# Tuning a nanobody against a DUF4437 domain-containing protein

The target, from a DUF4437 domain-containing protein: MASRSQDLTPLASKESMTKTGVKITYLWGSLEEGEFRGALLKFPPGVSAALSSKANTLHAVLIKGKIAYQTQSSLKALKPGSYFGSNGLHAHQLSFNDDDESFIYVRSDGEFDIILNPKP

The starting binder, a nanobody (VHH): QVQLVESGGGLVQAGGSLRLSCAASGFTFSRKLMAWYRQAPGKEREWVAAINPSGSDTKYADSVKGRFTISRDNAKNTVYLQMNSLKPEDTAVYYCYVIANEEYWGQGTQVTVSA

This is the structural model for those sequences.
Amino acid sequence: MASRSQDLTPLASKESMTKTGVKITYLWGSLEEGEFRGALLKFPPGVSAALSSKANTLHAVLIKGKIAYQTQSSLKALKPGSYFGSNGLHAHQLSFNDDDESFIYVRSDGEFDIILNPKP
Amino acid sequence: QVQLVESGGGLVQAGGSLRLSCAASGFTFSRKLMAWYRQAPGKEREWVAAINPSGSDTKYADSVKGRFTISRDNAKNTVYLQMNSLKPEDTAVYYCYVIANEEYWGQGTQVTVSA
């Protein structure tokens, strides 16, 4: 099959492995500040992490798996198709199911990182 | 099989204190966000507090900030809710809550605050 018309160029970024084994694959776009990029994040079962955003705009969609997401006012169960996002500096607190790998797609115009939740 | 078992509820006069405990089993407790909810008679269940896996980040409903403290002991697989300066409005069944593979609720513990 032909590639999507414009952007199959892999970004120069390497997979970023946290202590939990989270993989980040950049799918399209640019890592220049203020430009959009899309990434697929793959989380192993049973991990907990913060998705730390410095982006003006970050949107994320849960593609596969079940996760717990801490809002300002509740702890929410997210399922495939659920989304969350932020504008400006924000840390998204997540914990992942014990059964299977989870996938999150992220679109942002700025830097984000995956920070391992500390051990007790 | 996931279990959440609350304890520590009871009758207390306004201004008093109670400490709730929730013993957890059947999942990777030290890696999960934990929360307390409550349900007063005739009202919807409402979120009270939450704590991240390490205990370094806690969040509270506005109605309990400064009075309630959530904490956890990962060696004992237990989450706590210290409730100080209790008011009659805090009267409710308090539930421990986790999202692991699914949502799980404890059976609840009754807290009654008399005027």

Residues are numbered sequentially along each chain, not by an antibody scheme. Nothing here has been measured at the bench: all structures and changes in binding are computed predictions.

The site combines strands and loops. Target A68, L75 and A77 offer a nonpolar patch, which the binder covers with L33, A35, Y97 and I99. Polar target residues, including S48, Q70, Q93 and N117, face the binder's CDR2 loop. An acidic target loop presents D98 to binder T28 and K32, and D99 to binder N101.

Each mutant makes one substitution in the template, meaning the best binder so far.

## 1. K to G at position 59

Binder K59, in CDR2, rests against target Q70. With glycine here, predicted affinity falls, and the mutant has no reliable modelled pose. Lysine's long hydrocarbon stem can supply packing even against a polar neighbour, and glycine probably leaves that surface uncovered.

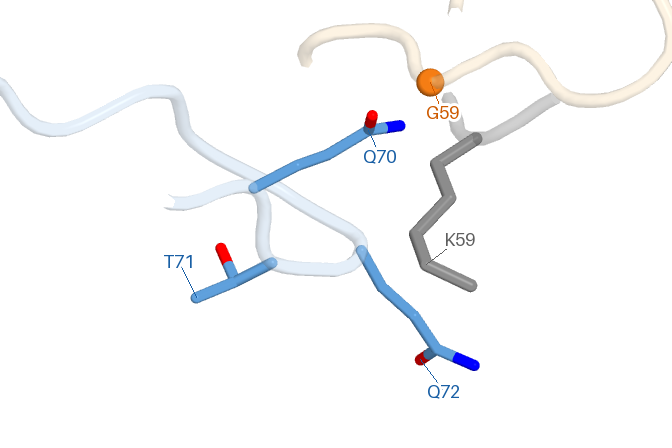
K to G at position 59, with the old side chain gray, the new residue orange, and target Q70, T71 and Q72 blue. These views use one predicted model apiece and draw its polar contacts as dashes; the text counts only contacts that most of the models share.

## 2. L to R at position 33

In CDR1, binder L33 lies against target A68, Q70, L75 and S95. Predicted affinity falls with arginine. Its placement is uncertain, but a long, charged side chain is likely a poor match for a partly nonpolar surface, where it would have to shed water.

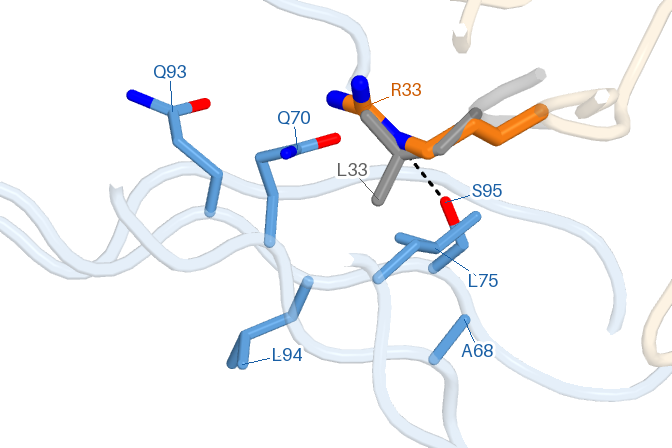
L to R at position 33, with target A68, Q70, L75 and S95.

## 3. E to D at position 103

Binder E103, in CDR3, contacts target A77. Aspartate keeps the charge and is one methylene shorter. Predicted affinity falls, and no dependable complex emerges. Because the charge is conserved, reach or packing is the more plausible loss.

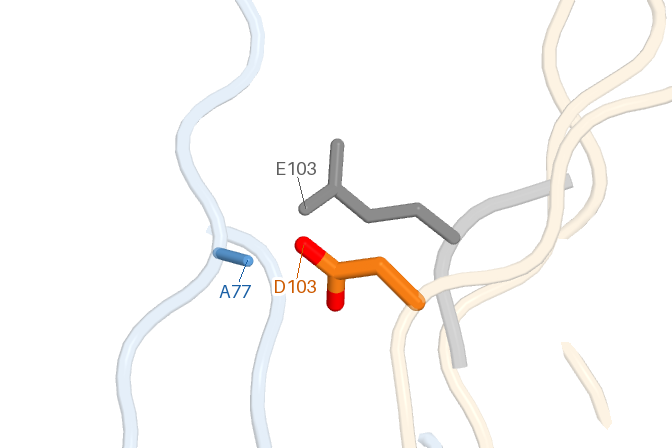
E to D at position 103, beside target A77.

## 4. D to L at position 57

Binder D57, in CDR2, only grazes target Q93. When leucine replaces it, predicted affinity falls. The new contacts cannot be assigned, and so light an original contact does little to explain the result.

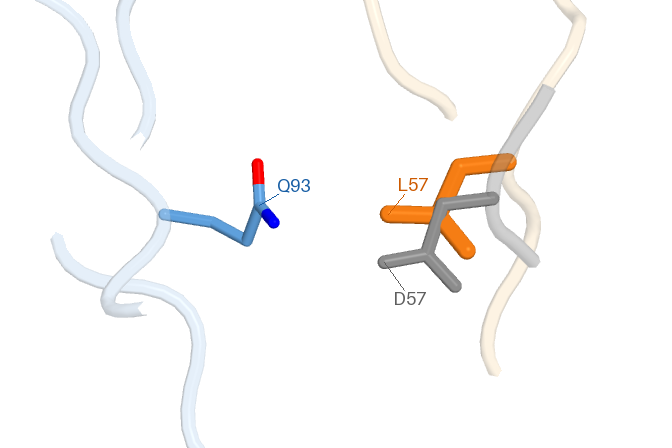
D to L at position 57, beside target Q93.

## 5. I to Y at position 99

From CDR3, binder I99 meets target A68, L75, K76 and A77. Tyrosine brings a fall in predicted affinity and leaves the binding arrangement unresolved. Its large ring and hydroxyl may fit this patch less well than a compact, fully nonpolar side chain.

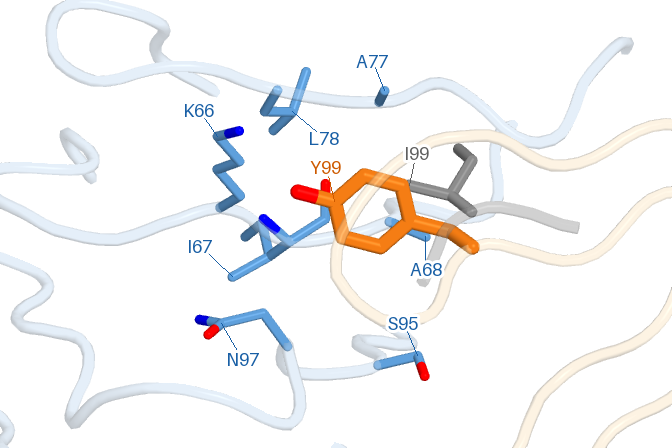
I to Y at position 99, with target residues including K66, A68, A77 and S95.

## 6. A to V at position 35

The methyl group of binder A35, in CDR1, touches target L75. Valine adds two carbons, and predicted affinity falls. There is no trustworthy pose to inspect, but crowding is plausible, since binder L33, Y97 and I99 already gather around the same leucine.

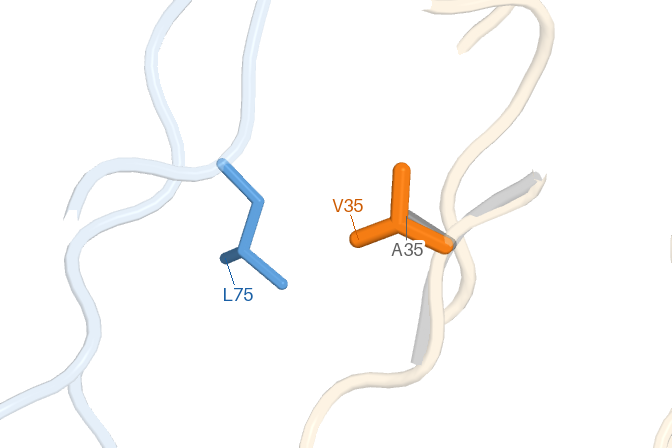
A to V at position 35, laid onto the earlier design's pose beside target L75.

## 7. L to P at position 33

This substitution again replaces the CDR1 leucine that covers target A68, Q70, L75 and S95. Predicted affinity falls, and the mutant cannot be placed with confidence. Proline has less reach, restricts the backbone and lacks an amide hydrogen. Taken with the arginine result, this suggests that leucine's nonpolar shape suits the position.

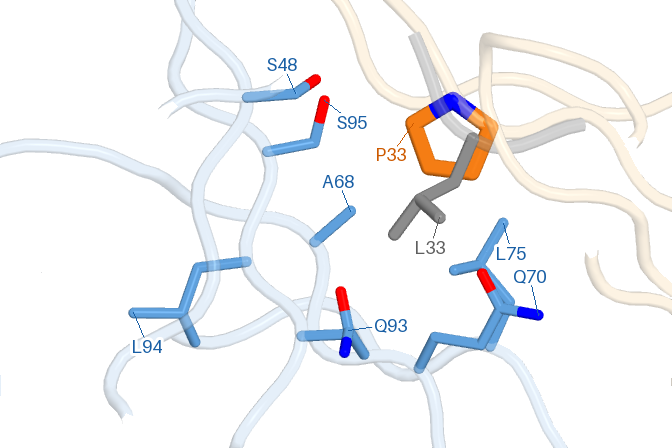
L to P at position 33, with target A68, Q70, L75 and S95.

## 8. D to K at position 57

Lysine reverses the charge of binder D57, the CDR2 residue that brushes target Q93. Predicted affinity falls, with no settled pose. Leucine and lysine both remove a short acidic side chain, so aspartate may help through its charge or by shaping the loop, though the contacts establish neither.

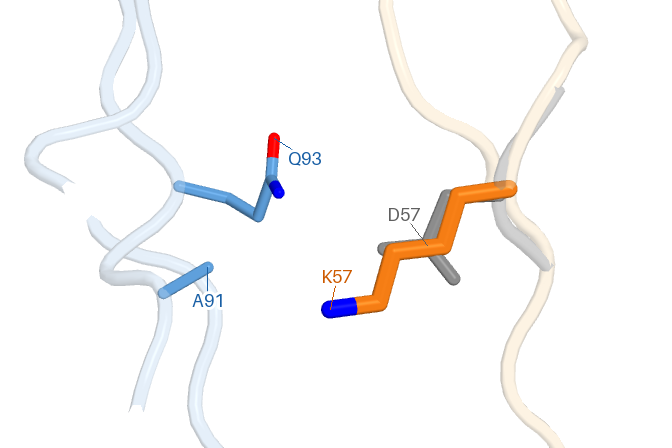
D to K at position 57, laid onto the earlier design's pose near target A91 and Q93.

## 9. A to V at position 100

Binder A100, in CDR3, makes only glancing contact with target N97. With valine, predicted affinity rises, and this mutant replaces the starting design as the template.

Binder V100 now sits against target D98, while binder T28 loses its backbone hydrogen bond to that aspartate. The branched side chain probably fills space beside the acidic loop well enough to outweigh the lost bond.

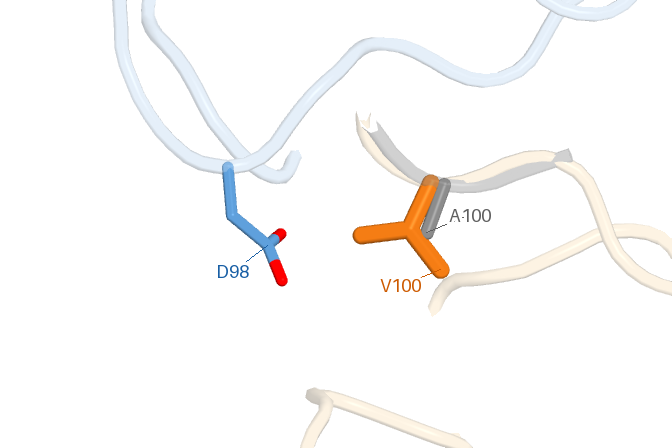
A to V at position 100, beside target D98.

## 10. N to W at position 101

Binder N101, next along CDR3, hydrogen-bonds to target D99. Predicted affinity falls sharply with tryptophan, and the modelled complex is too uncertain to read. The bulky indole may be hard to accommodate against the acidic loop, although this mutant alone cannot separate added bulk from loss of the amide.

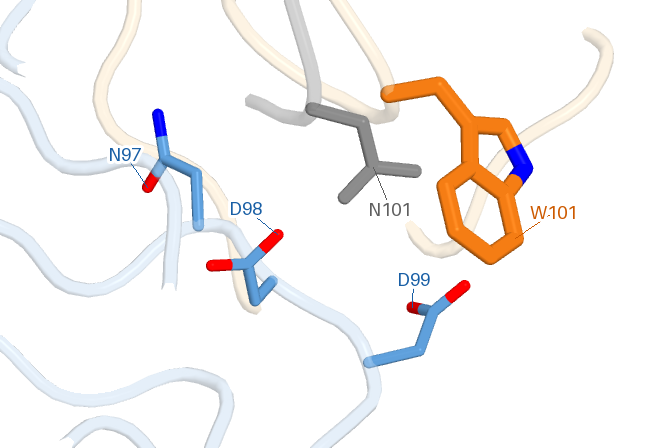
N to W at position 101, with target N97, D98 and D99.

## 11. V to E at position 100

The template's V100 leans on target D98. Putting glutamate at this CDR3 position makes predicted affinity fall. No reliable pose is available, but repulsion from target D98 and D99 is a reasonable inference. Valine offers more surface than alanine without bringing another negative charge.

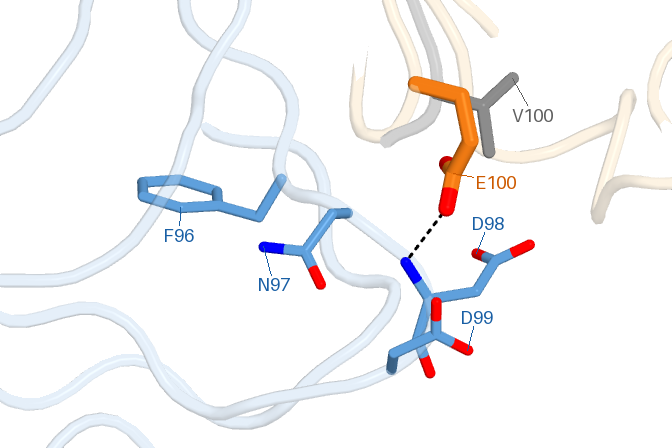
V to E at position 100, with target F96, N97, D98 and D99.

## 12. N to D at position 52

In CDR2, binder N52 lightly touches target Q93 and N117. Aspartate has nearly the same shape. The fall in predicted affinity is large, and the new contacts are undetermined. Exchanging an amide for a carboxylate removes a hydrogen-bond donor and adds a charge, either of which could be costly here.

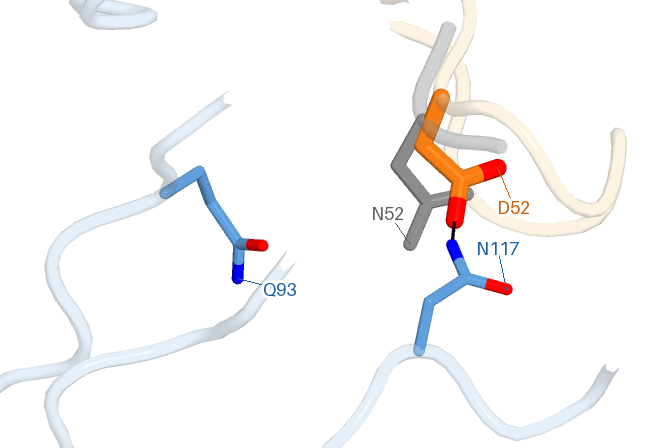
N to D at position 52, with target Q93 and N117.

## 13. N to S at position 52

Serine is a shorter, neutral replacement for binder N52, which skims target Q93 and N117. Predicted affinity again falls steeply, without a credible pose. Added charge therefore cannot explain both results. The amide's length and bonding geometry may matter more than its faint contacts suggest.

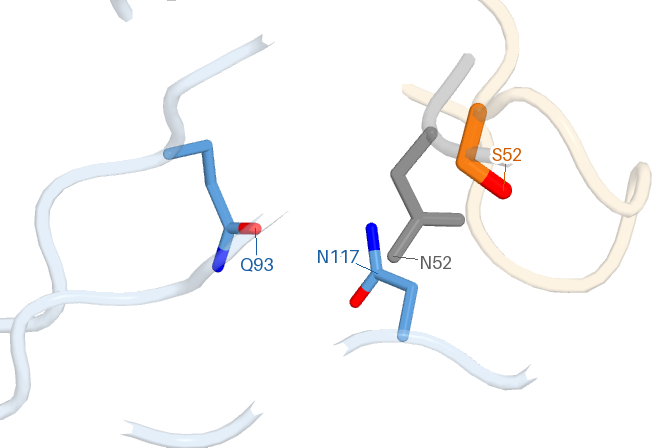
N to S at position 52, with target Q93 and N117.

## 14. P to A at position 53

Binder P53, in CDR2, presses against target S48 and N117. Alanine produces a large rise in predicted affinity, and the mutant becomes the template, carrying V100 with it.

The alanine itself scarcely reaches those target residues, but contacts shift elsewhere. Binder N52 gains a hydrogen bond to target Q93. Binder L33 picks up target Y69 and trades its packing against target S95 for a backbone hydrogen bond, while binder T28 loses its remaining hydrogen bond to target D98. Removing the rigid ring probably lets neighbouring residues settle more favorably, so the benefit of a substitution can lie away from the residue changed.

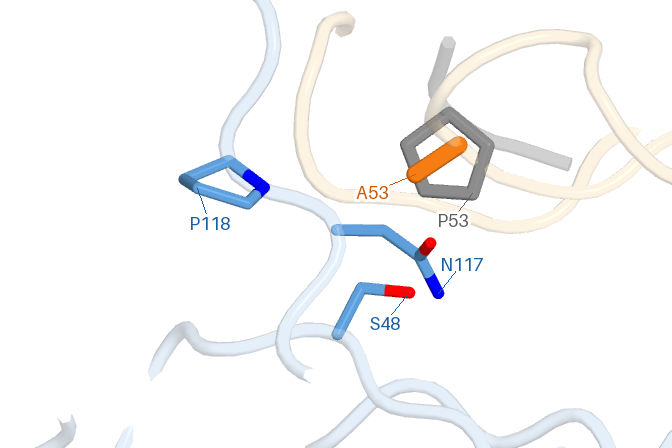
P to A at position 53, with target S48, N117 and P118.

## 15. I to T at position 99

Binder I99 still spans target A68, L75, K76 and A77. Threonine is also branched, but smaller and polar. Predicted affinity falls a long way. The new CDR3 side chain keeps target A68 and A77 but loses L75 and K76. Together with the tyrosine mutant, this suggests a need for a medium-sized hydrophobic residue.

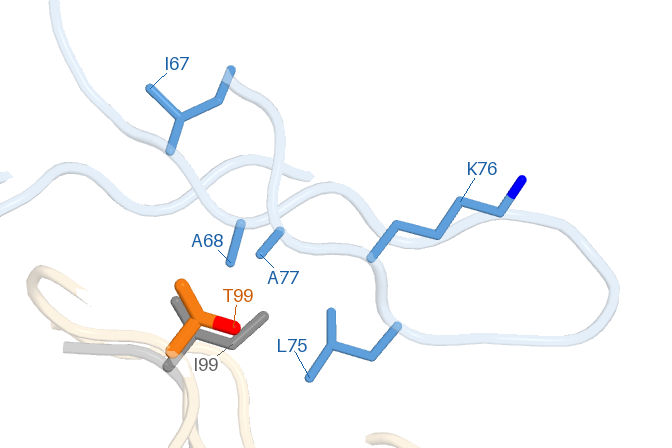
I to T at position 99, with target A68, L75, K76 and A77.

## 16. A to F at position 53

The template's A53, in CDR2, is just within reach of target S48 and N117. With phenylalanine, predicted affinity falls heavily.

The ring lies against target S48, A49 and N117. Binder S30 gains a backbone hydrogen bond to target N117, and binder R31 bonds to the backbone of target G46. However, the backbone hydrogen bond from binder L33 to target S95 disappears. Like proline, phenylalanine may keep the binder from seating well against that strand, a cost the added contacts apparently do not repay.

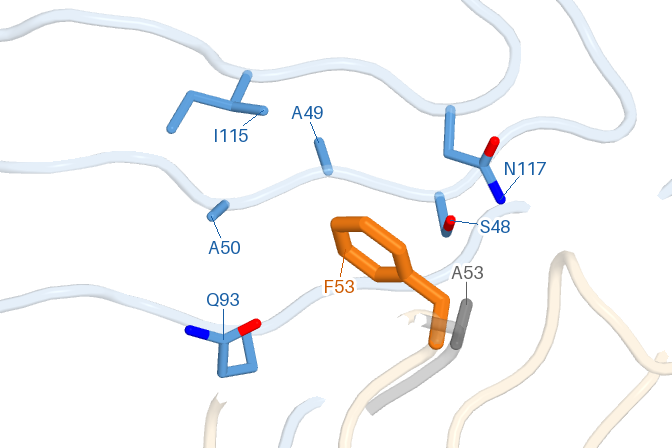
A to F at position 53, with target residues including S48, A49 and N117.

## 17. N to R at position 52

Binder N52 now both hydrogen-bonds to target Q93 and rests against it. Arginine causes a steep fall in predicted affinity, and its position in the complex is unclear. It is probably too long to reproduce that geometry. With acidic, small polar and basic replacements all disfavored, this CDR2 position appears to depend on asparagine's particular shape and chemistry.

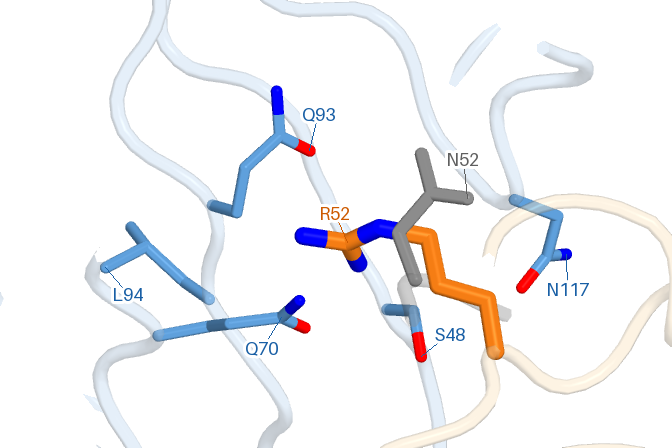
N to R at position 52, with target S48, Q70, Q93 and N117.

## 18. A to G at position 50

Binder A50, in CDR2, sets its methyl group against target Q70. Predicted affinity rises when glycine removes that group, and G50 joins A53 and V100 in the template.

The glycine has only marginal contact with target Q70, so the contacts do not explain the gain. Extra room for the glutamine or greater backbone freedom are both possibilities.

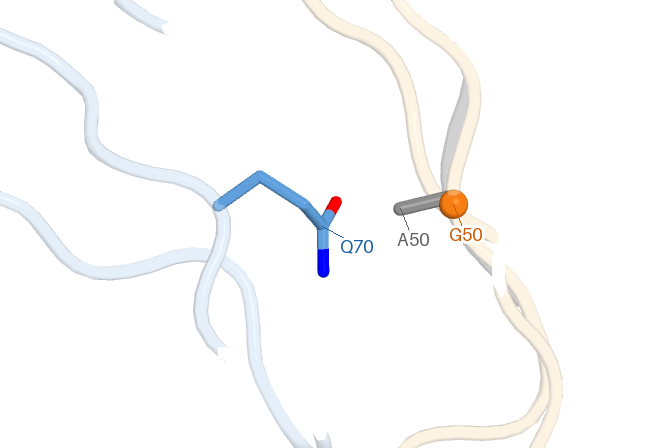
A to G at position 50, beside target Q70.

## 19. N to A at position 101

In the template's CDR3, N101 hydrogen-bonds to target D99 and to the backbone of target D98. Predicted affinity holds about steady with alanine, and the template keeps asparagine.

Binder A101 merely brushes target K66 and N97. Meanwhile, binder T28 gains a hydrogen bond and packing with target D98, and binder E102 forms a salt bridge with target K66. These contacts may offset the lost bonds. Tolerance of alanine also points to bulk as the likelier problem with tryptophan.

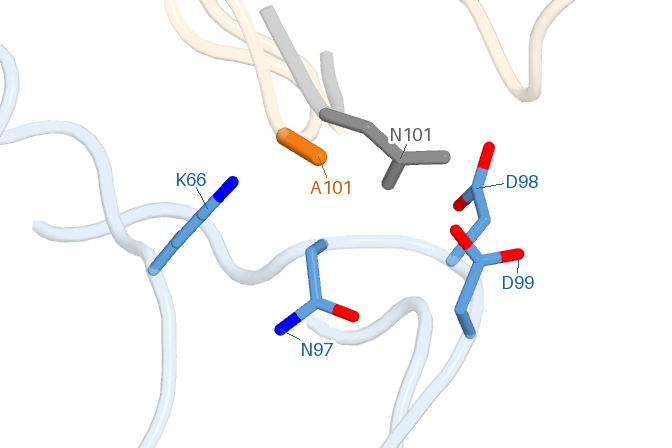
N to A at position 101, with target K66, N97, D98 and D99.

## The final design

The best design combines A to G at position 50, P to A at position 53 and A to V at position 100. Its predicted affinity is far above that of the starting nanobody, and its interface is modelled with confidence.

Its sequence: QVQLVESGGGLVQAGGSLRLSCAASGFTFSRKLMAWYRQAPGKEREWVAGINASGSDTKYADSVKGRFTISRDNAKNTVYLQMNSLKPEDTAVYYCYVIVNEEYWGQGTQVTVSA

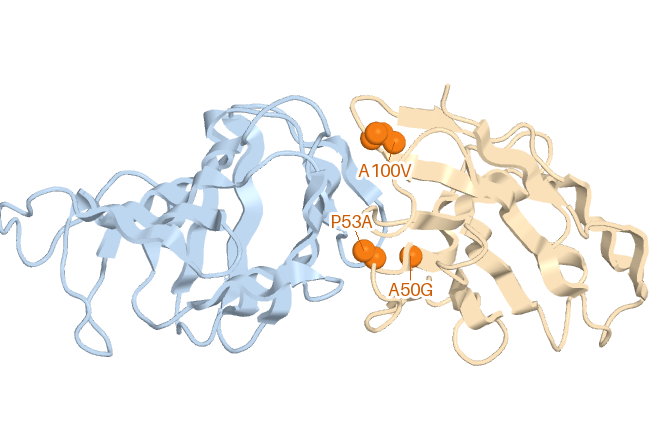
The whole final complex, with the target pale blue, the binder pale orange and side chains that differ from the start as orange spheres.

## What this target wants from a binder

The predictions favor closely fitted aliphatic side chains around target A68 and L75. Binder L33 does better than arginine or proline, I99 better than tyrosine or threonine, and A35 better than valine. The backbone of binder L33 also hydrogen-bonds to target S95.

In CDR2, they favor N52 for bonding to target Q93, with small residues nearby: glycine at 50 and alanine at 53, where proline and phenylalanine are best avoided. Binder D57, against target Q93, and K59, against target Q70 and Q72, both outperform the replacements tried.

Beside the acidic loop, the predictions favor valine over alanine or glutamate at binder position 100. Position 101 accepts asparagine or alanine but not bulky tryptophan, and further along CDR3, position 103 prefers glutamate to the shorter aspartate.

Other modelled contacts persist but are untested by substitution. Binder K32 forms a salt bridge with target D98 and bonds to the backbone of target F96. Binder Y37 bonds to the backbone of target L75, binder Y97 rests against that leucine, and binder W47 covers target Q72 to S74. Within that setting, the predictions favor keeping the hydrophobic patch snugly covered, preserving the amide at binder position 52 and avoiding extra bulk around it.